Biochemist: What surface of the target does the binder cover?

Structural biologist: A mostly helical patch on an antibiotic biosynthesis monooxygenase from Nakamurella. All structures and binding effects here are predicted, not measured.

Biochemist: The target's sequence is MFVLVAHFRVQGSDSVQIPPEAVEPLALLAASPDCLRLHFAHSTESAERFVLVAEFESAASYRRALAPWPIRMTVIPWLSTAEPQNTEVSEVLFAALDGTVVVSEPTVPEPGR

The starting minibinder, our first reference, is SEEEEKEEDIYELFDLYEKDFNAFLKRADELIEKYKDKKEVAEDMLAVKIYLKKGVPISFVKKQFGLNRAQ

Predicted starting complex, target first:
């Protein structure tokens, strides 16, 4: 299980719940069969901040989700407006749902090895 | 190799984009034509052209193509 986390700061954001520029990218990514789950959320502490959390089976699954031309032209430019360090997929090592815990062994080689 | 040639061409586009936008546009179109018989590579050149025109930072474009050459 791999997770993409991306943070966005929309200057001048007001009562609009989902920023207009995020609507099409979210719909395209959510429709991908490689995207297992997606949340796009508004910060409870800053009216301008939002977060995308999306789940994929693997890093390869994430790359496949972004390969179609409509997604390359729409989702990638939108993701580029996030903080760059928050656009990487990360391997889930610890997950919990309703008190059920799954701890996973790392499968990704250490960086720089 | 073919992958190295593709990467060198993309780095040339980055340099032109920073120095001379009209030269960047012209060179991007030349590279799309250069790779007309290699659909995936031609699409990658077109993607670089579009990303940079849309204001995608060069660092993020490098990430999309797995470019890790230090400069």
């Amino acid at each position: 299980m791999f997770v993409l986390v991306a943070h966005f700061r929309v200057q001048g954001s007001d009562s609009v719940q989902i920023p207009p520029e995020a609507v099409e990218p979210l719909a395209l990514l959510a429709a991908s069969p490689d995207c297992l789950r997606l949340h796009f959320a508004h910060s409870t502490e800053s009216a301008e901040r939002f977060v995308l959390v999306a789940e994929f089976e693997s890093a390869a699954s994430y790359r496949r989700a972004l390969a179609p031309w409509p997604i390359r032209m729409t989702v990638i430019p939108w993701l580029s407006t996030a903080e760059p360090q928050n656009t990487e997929v990360s391997e889930v090592l610890f997950a919990a749902l309703d008190g059920t815990v799954v701890v996973s062994e790392p499968t990704v080689p250490e960086p720089g090895r | 190799s073919e992958e190295e040639e593709k990467e060198e061409d993309i780095y040339e586009l980055f340099d032109l984009y920073e120095k001379d936008f009209n030269a960047f546009l012209k060179r991007a179109d030349e590279l799309i034509e250069k790779y007309k018989d290699k659909k995936e590579v031609a699409e990658d050149m077109l993607a670089v052209k579009i990303y940079l025109k849309k204001g995608v930072p060069i660092s993020f474009v490098k990430k999309q193509f797995g470019l890790n050459r230090a400069q």

What does A47Y+Y51D do?

Structural biologist: Both positions are in the binder's third helix. Ala47 rests on target Trp69. Tyr51 hydrogen-bonds to the backbone of target Arg72 and lies against that residue, Met73, Ile76 and Pro77. The variant comes out far behind in the prediction, with no reliable docking. Aspartate puts a charge on a largely nonpolar patch, and tyrosine may be too bulky at 47.

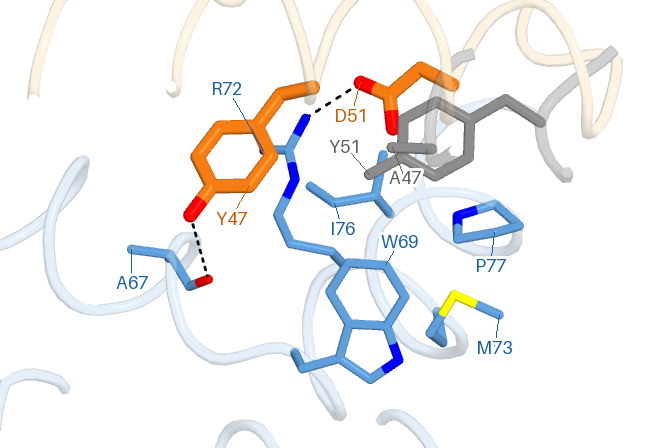
A47Y+Y51D near target Trp69, Arg72, Met73, Ile76 and Pro77, with old side chains gray, new ones orange and target residues blue. In every panel, a dashed line is a polar contact in that particular model; the text follows the consensus of the predictions, so the two can differ.

Biochemist: And Y51A+K54I+F65Y?

Structural biologist: Besides Tyr51, this replaces Lys54, which leans on target Pro77, and Phe65 in the fourth helix, which grazes target Arg72. Predicted binding is much weaker, and the placement is uncertain. Alanine cannot cover the surface that tyrosine does, a plausible cause, though the other changes may contribute.

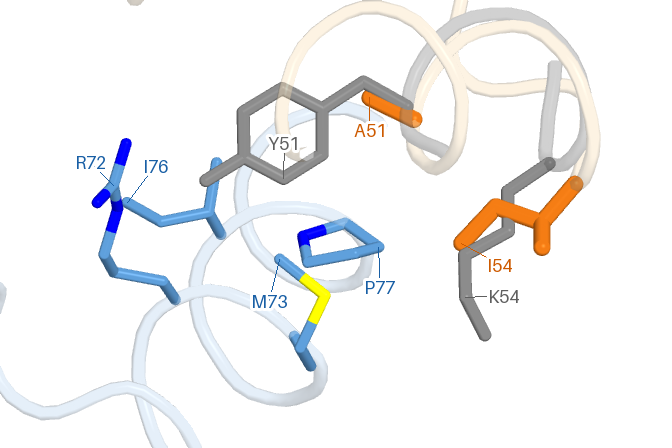
Y51A+K54I, overlaid on the reference pose, near target Arg72, Met73, Ile76 and Pro77.

Biochemist: What about E43Y+Y51P?

Structural biologist: Glu43, in the third helix, only brushes target Trp69, while Tyr51 has the broad contact I described. This pair falls far behind in the prediction and finds no convincing pose. Proline removes the aromatic ring and lacks the backbone NH a helix needs, so it may disturb neighbouring contacts too.

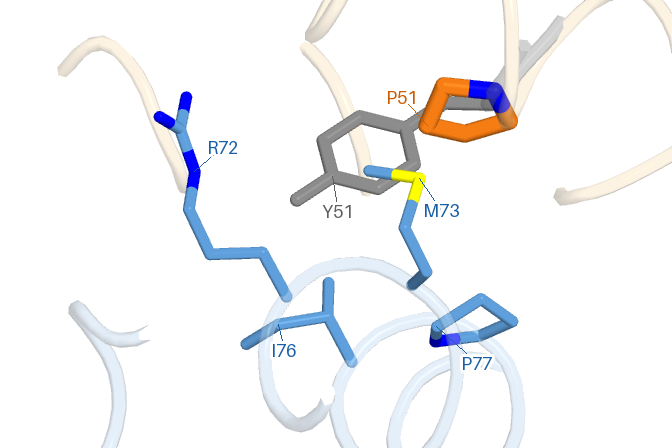
Y51P, overlaid on the reference pose, beside target Arg72, Met73, Ile76 and Pro77.

Biochemist: How does Q64I+F65L fare?

Structural biologist: In the fourth helix, Gln64 sits against target Ile76, and Phe65 skims target Arg72. The variant is predicted to bind far more weakly, without a dependable pose. The old contacts don't explain that, since isoleucine should suit a nonpolar partner. Phe65 might support the binder's own fold.

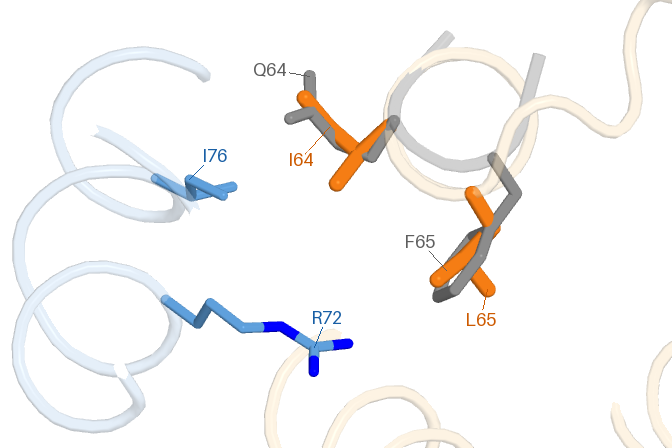
Q64I+F65L with target Arg72 and Ile76.

Biochemist: What happens with I50F+V56Y?

Structural biologist: Ile50, in the third helix, contacts target Trp69 and Met73. Val56, in the following loop, meets target Pro77 and Ser80. The prediction puts this variant far behind and cannot place it confidently. Both changes swap compact, branched side chains for aromatic rings, and either may crowd the interface.

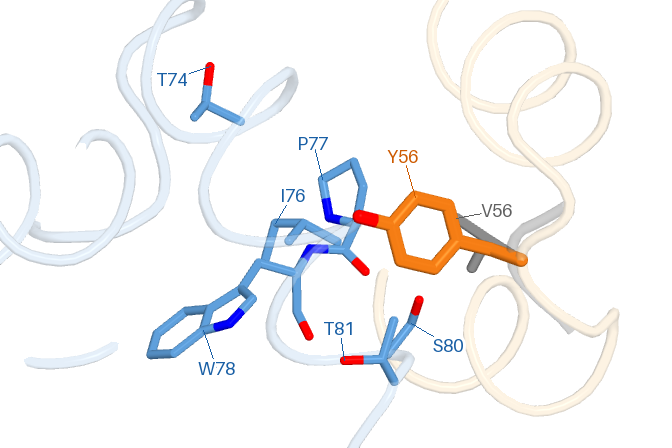
V56Y, overlaid on the reference pose, near target Ile76, Pro77 and Ser80.

Biochemist: And F14L+V56I?

Structural biologist: Phe14, in the first helix, has no lasting contact with the target, while Val56 touches target Pro77 and Ser80. This variant comes out ahead in the prediction and becomes the reference. Ile56 keeps both partners, Leu14 stays off the interface, and binder Glu43 now settles against target Trp69. Isoleucine retains valine's branching and adds a carbon, perhaps filling the space better, though F14L could act through the fold.

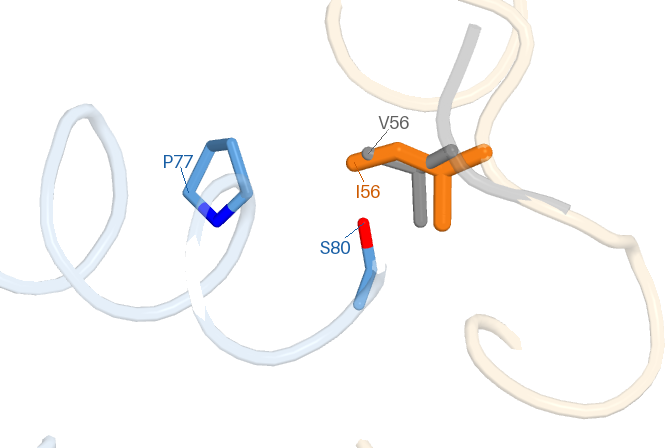
V56I beside target Pro77 and Ser80.

Biochemist: What does E43F+L46I give?

Structural biologist: Glu43 and Leu46, about a helical turn apart, both lie against target Trp69. Binding is predicted to be much weaker, with no trustworthy arrangement of the two chains. Phenylalanine removes an acid near the positive target Arg72, and isoleucine moves the branch closer to the backbone. Either might spoil the fit around the tryptophan.

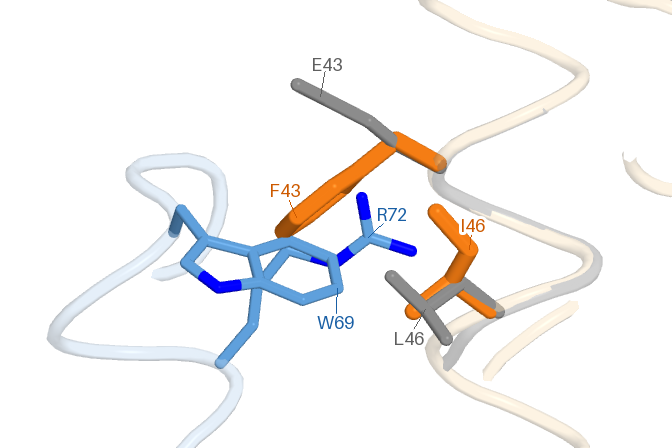
E43F+L46I, overlaid on the reference pose, with target Trp69 and Arg72.

Biochemist: How about D44Y+I50S?

Structural biologist: Asp44, in the third helix, forms a salt bridge with target Arg72, and Ile50 covers target Trp69 and Met73. The variant lands far behind in the prediction, its pose unresolved. Tyrosine cannot supply the negative charge, and serine is small and polar, so it probably gives up both a charge pair and hydrophobic contact.

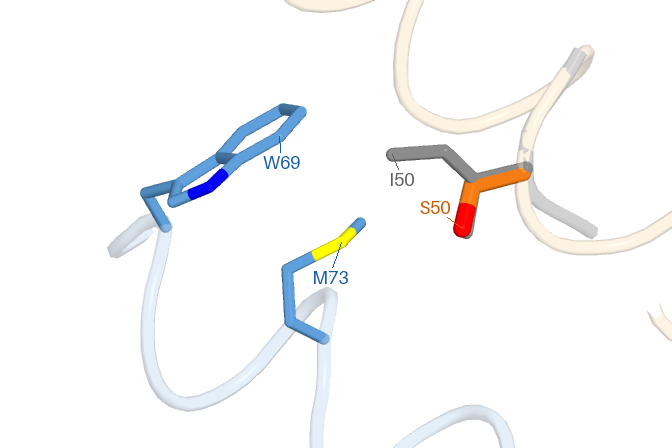
I50S, overlaid on the reference pose, near target Trp69 and Met73.

Biochemist: What about I58E+K63R+F65W?

Structural biologist: All are in the fourth helix. Ile58 makes no regular target contact, Lys63 hydrogen-bonds to the backbone of target Thr87, and Phe65 just reaches target Arg72. Together they are predicted to bind far more weakly, and no firm pose emerges. Arginine can still donate hydrogen bonds, so the contacts offer no clear explanation. The added charge or bulk might unsettle the helix.

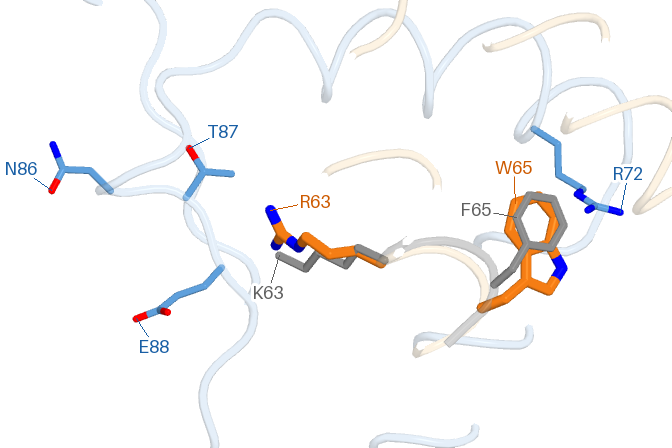
K63R+F65W with target Arg72, Asn86, Thr87 and Glu88.

Biochemist: And K39P+V61I+Q64I?

Structural biologist: Lys39 in the third helix and Val61 in the fourth have no consistent target partners, while Gln64 rests on target Ile76. The variant is predicted to bind more tightly and takes over as the reference. Ile64 keeps that contact, Pro39 and Ile61 remain off the interface, and binder Glu43 gains a salt bridge to target Arg72. A nonpolar side chain plausibly suits Ile76, but no change is isolated. Since Q64I also appears in Q64I+F65L, its companions evidently matter.

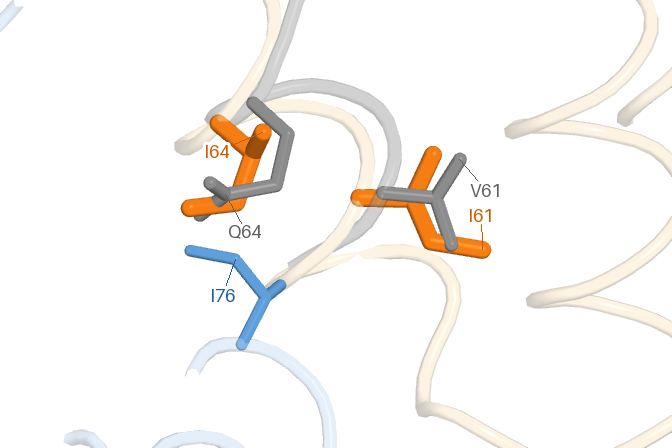
V61I+Q64I with target Ile76.

Biochemist: What does I56L+F60L do?

Structural biologist: Ile56 contacts target Pro77 and Ser80, and Phe60, in the fourth helix, now lies on target Leu79 and Ser80. This one comes out far behind in the prediction, with its position in doubt. Both sites stay hydrophobic, which suggests that shape matters: leucine branches differently from isoleucine and lacks phenylalanine's flat face.

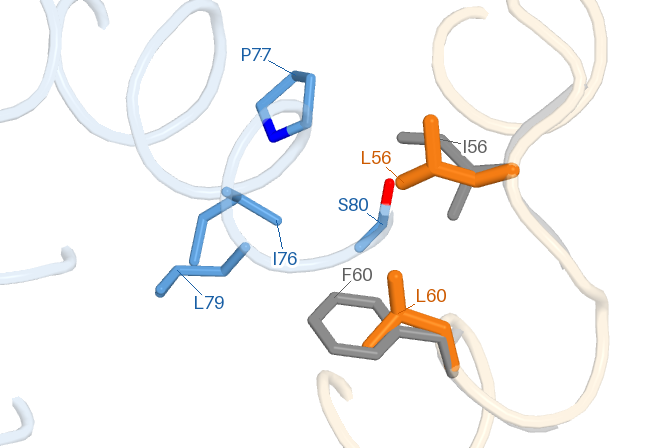
I56L+F60L, overlaid on the reference pose, near target Ile76, Pro77, Leu79 and Ser80.

Biochemist: And F60W+F65V?

Structural biologist: Phe60 covers target Leu79 and Ser80, whereas Phe65 hardly meets target Arg72. Much weaker binding is predicted, with no credible docking. Tryptophan may be too large at 60, or valine may leave a gap in the binder's own packing.

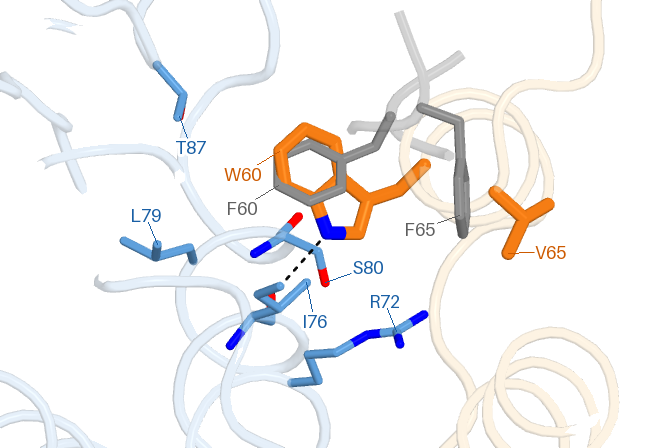
F60W+F65V near target Arg72, Ile76, Leu79, Ser80 and Thr87.

Biochemist: How does K54R+I56A fare?

Structural biologist: Lys54 now only grazes target Pro77, while Ile56 sits against both Pro77 and Ser80. The pair trails far behind in the prediction and has no settled pose. Arginine preserves the charge at a marginal contact, so I suspect the nonpolar surface lost with alanine, though the two aren't separated.

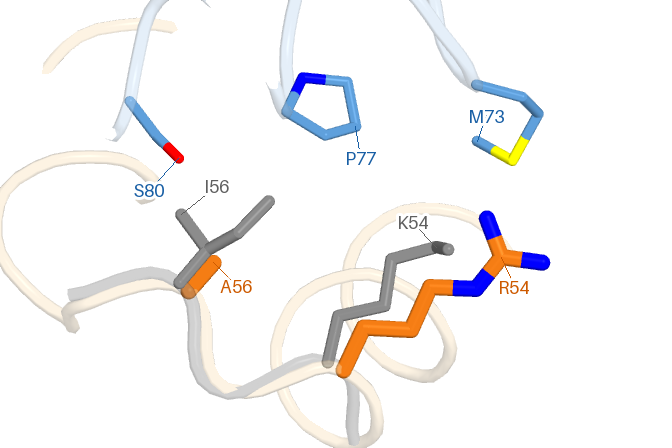
K54R+I56A, overlaid on the reference pose, with target Met73, Pro77 and Ser80.

Biochemist: What about D44E+I50M+K54Y?

Structural biologist: On the target, Asp44 pairs with Arg72, Ile50 touches Trp69 and Met73, and Lys54 brushes Pro77. The variant is expected to bind far more weakly and cannot be placed reliably. Glutamate keeps the charge, so flexible methionine or bulky tyrosine seems the likelier source of a poor fit.

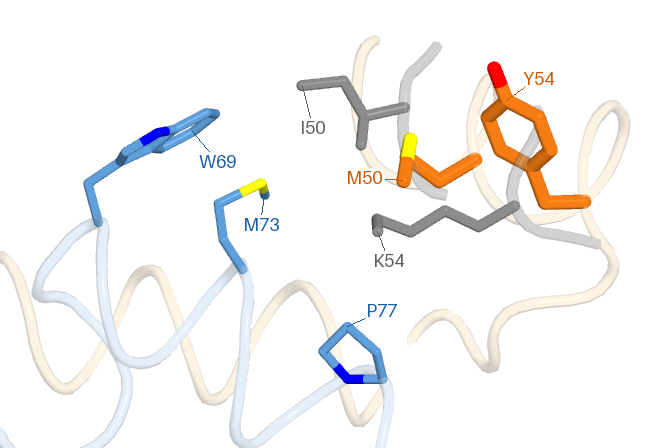
I50M+K54Y, overlaid on the reference pose, near target Trp69, Met73 and Pro77.

Biochemist: And E43Q+D44E?

Structural biologist: Both acids form salt bridges with target Arg72, and Glu43 also leans on target Trp69. The variant comes out behind in the prediction. Gln43 still touches Trp69 but loses its salt bridge, while Glu44 keeps its own. The missing charge is the likely cost, although the longer side chain at 44 may contribute.

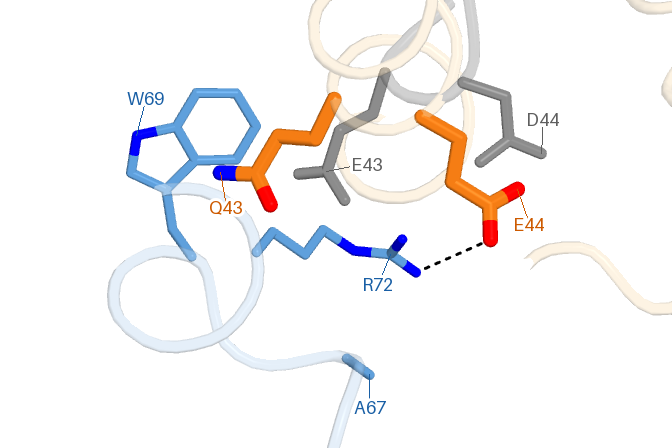
E43Q+D44E with target Ala67, Trp69 and Arg72.

Biochemist: What happens with I56L+F65W?

Structural biologist: Ile56 rests on target Pro77 and Ser80, and Phe65 skims target Arg72. Predicted binding is far weaker, and the pose is indeterminate. Each change has already appeared in a variant that falls far behind, but never alone. Altered branching at 56 and extra bulk at 65 both remain suspects.

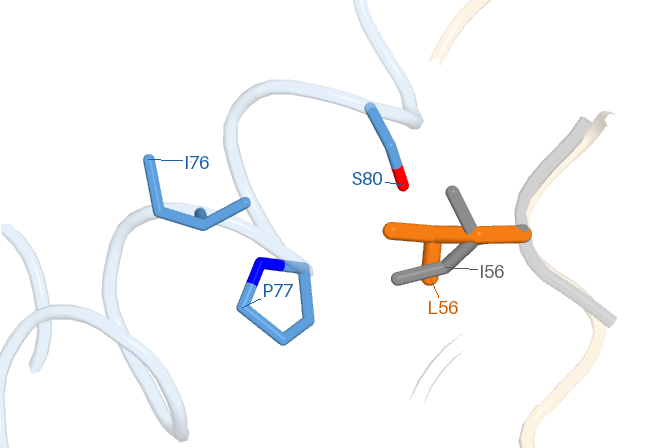
I56L, overlaid on the reference pose, beside target Ile76, Pro77 and Ser80.

Biochemist: How about K19T+A47V?

Structural biologist: Lys19, in the first helix, has no stable target contact, and Ala47 touches target Trp69. The prediction puts this variant ahead, making it the reference. Val47 reaches target Arg72 as well as Trp69, and Thr19 stays off the interface. Binder Phe60 regains contact with target Ile76, while binder Tyr51 loses target Met73. Valine probably fills spare room where tyrosine may be too big, though K19T could contribute.

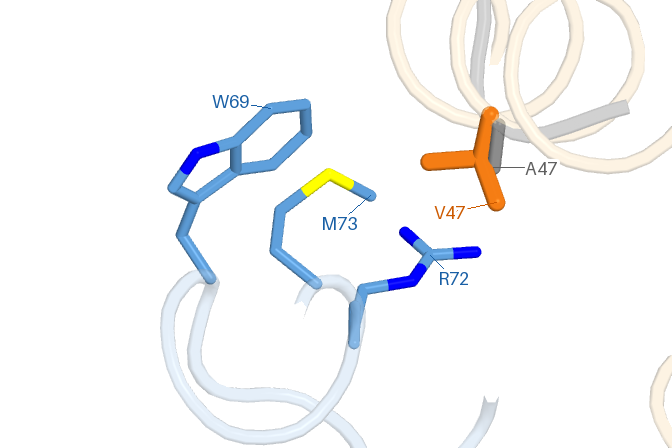
A47V near target Trp69, Arg72 and Met73.

Biochemist: And I56T+I64L?

Structural biologist: Ile56 meets target Pro77 and Ser80, and Ile64 meets target Ile76. The variant is predicted to bind much more weakly, without a well-defined pose. Threonine keeps the branching but is smaller and polar, and leucine reshapes the contact at 64. Either could loosen the packing.

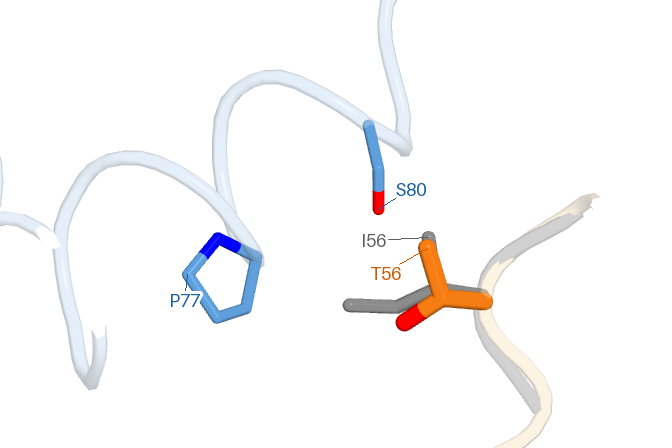
I56T, overlaid on the reference pose, with target Pro77 and Ser80.

Biochemist: Which design is best overall?

Structural biologist: The one carrying F14L+K19T+K39P+A47V+V56I+V61I+Q64I. It comes out far ahead of the start in the prediction, with a confidently modelled interface.

Its sequence is SEEEEKEEDIYELLDLYETDFNAFLKRADELIEKYKDKPEVAEDMLVVKIYLKKGIPISFIKKIFGLNRAQ

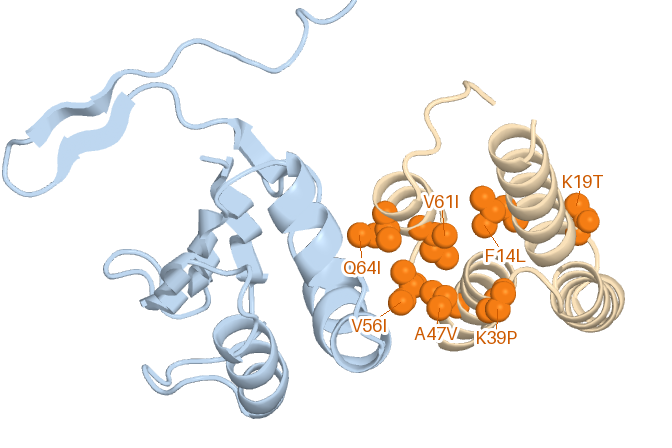
The whole final complex, with the target pale blue, the binder pale orange and side chains that differ from the start as orange spheres.

Biochemist: So what does this target want from a binder?

Structural biologist: The predictions favor closely fitting nonpolar side chains along its helical patch, with acids beside Arg72. On the binder's third helix, Leu46, Val47 and Ile50 gather around target Trp69, and Glu43 and Asp44 both pair with target Arg72. Binder Tyr51 supplies a ring against target Arg72, Ile76 and Pro77, plus a hydrogen bond to the Arg72 backbone.

In the loop, they favor isoleucine at 56 against target Pro77 and Ser80. The fourth helix offers Phe60 to target Ile76, Leu79 and Ser80, Ile64 to target Ile76, and a hydrogen bond from Lys63 to the backbone of target Thr87.

They disfavor variants that replace binder Tyr51, remove either acid, put aromatic rings at 47, 50 or 56, shrink or reshape Ile56, or resize Phe60. Every variant replacing binder Phe65 also falls far behind, despite its marginal contact. Because the changes always come in combinations, each preference is an inference, but the pattern favors small additions of hydrophobic bulk that preserve the existing shape and charge pairs.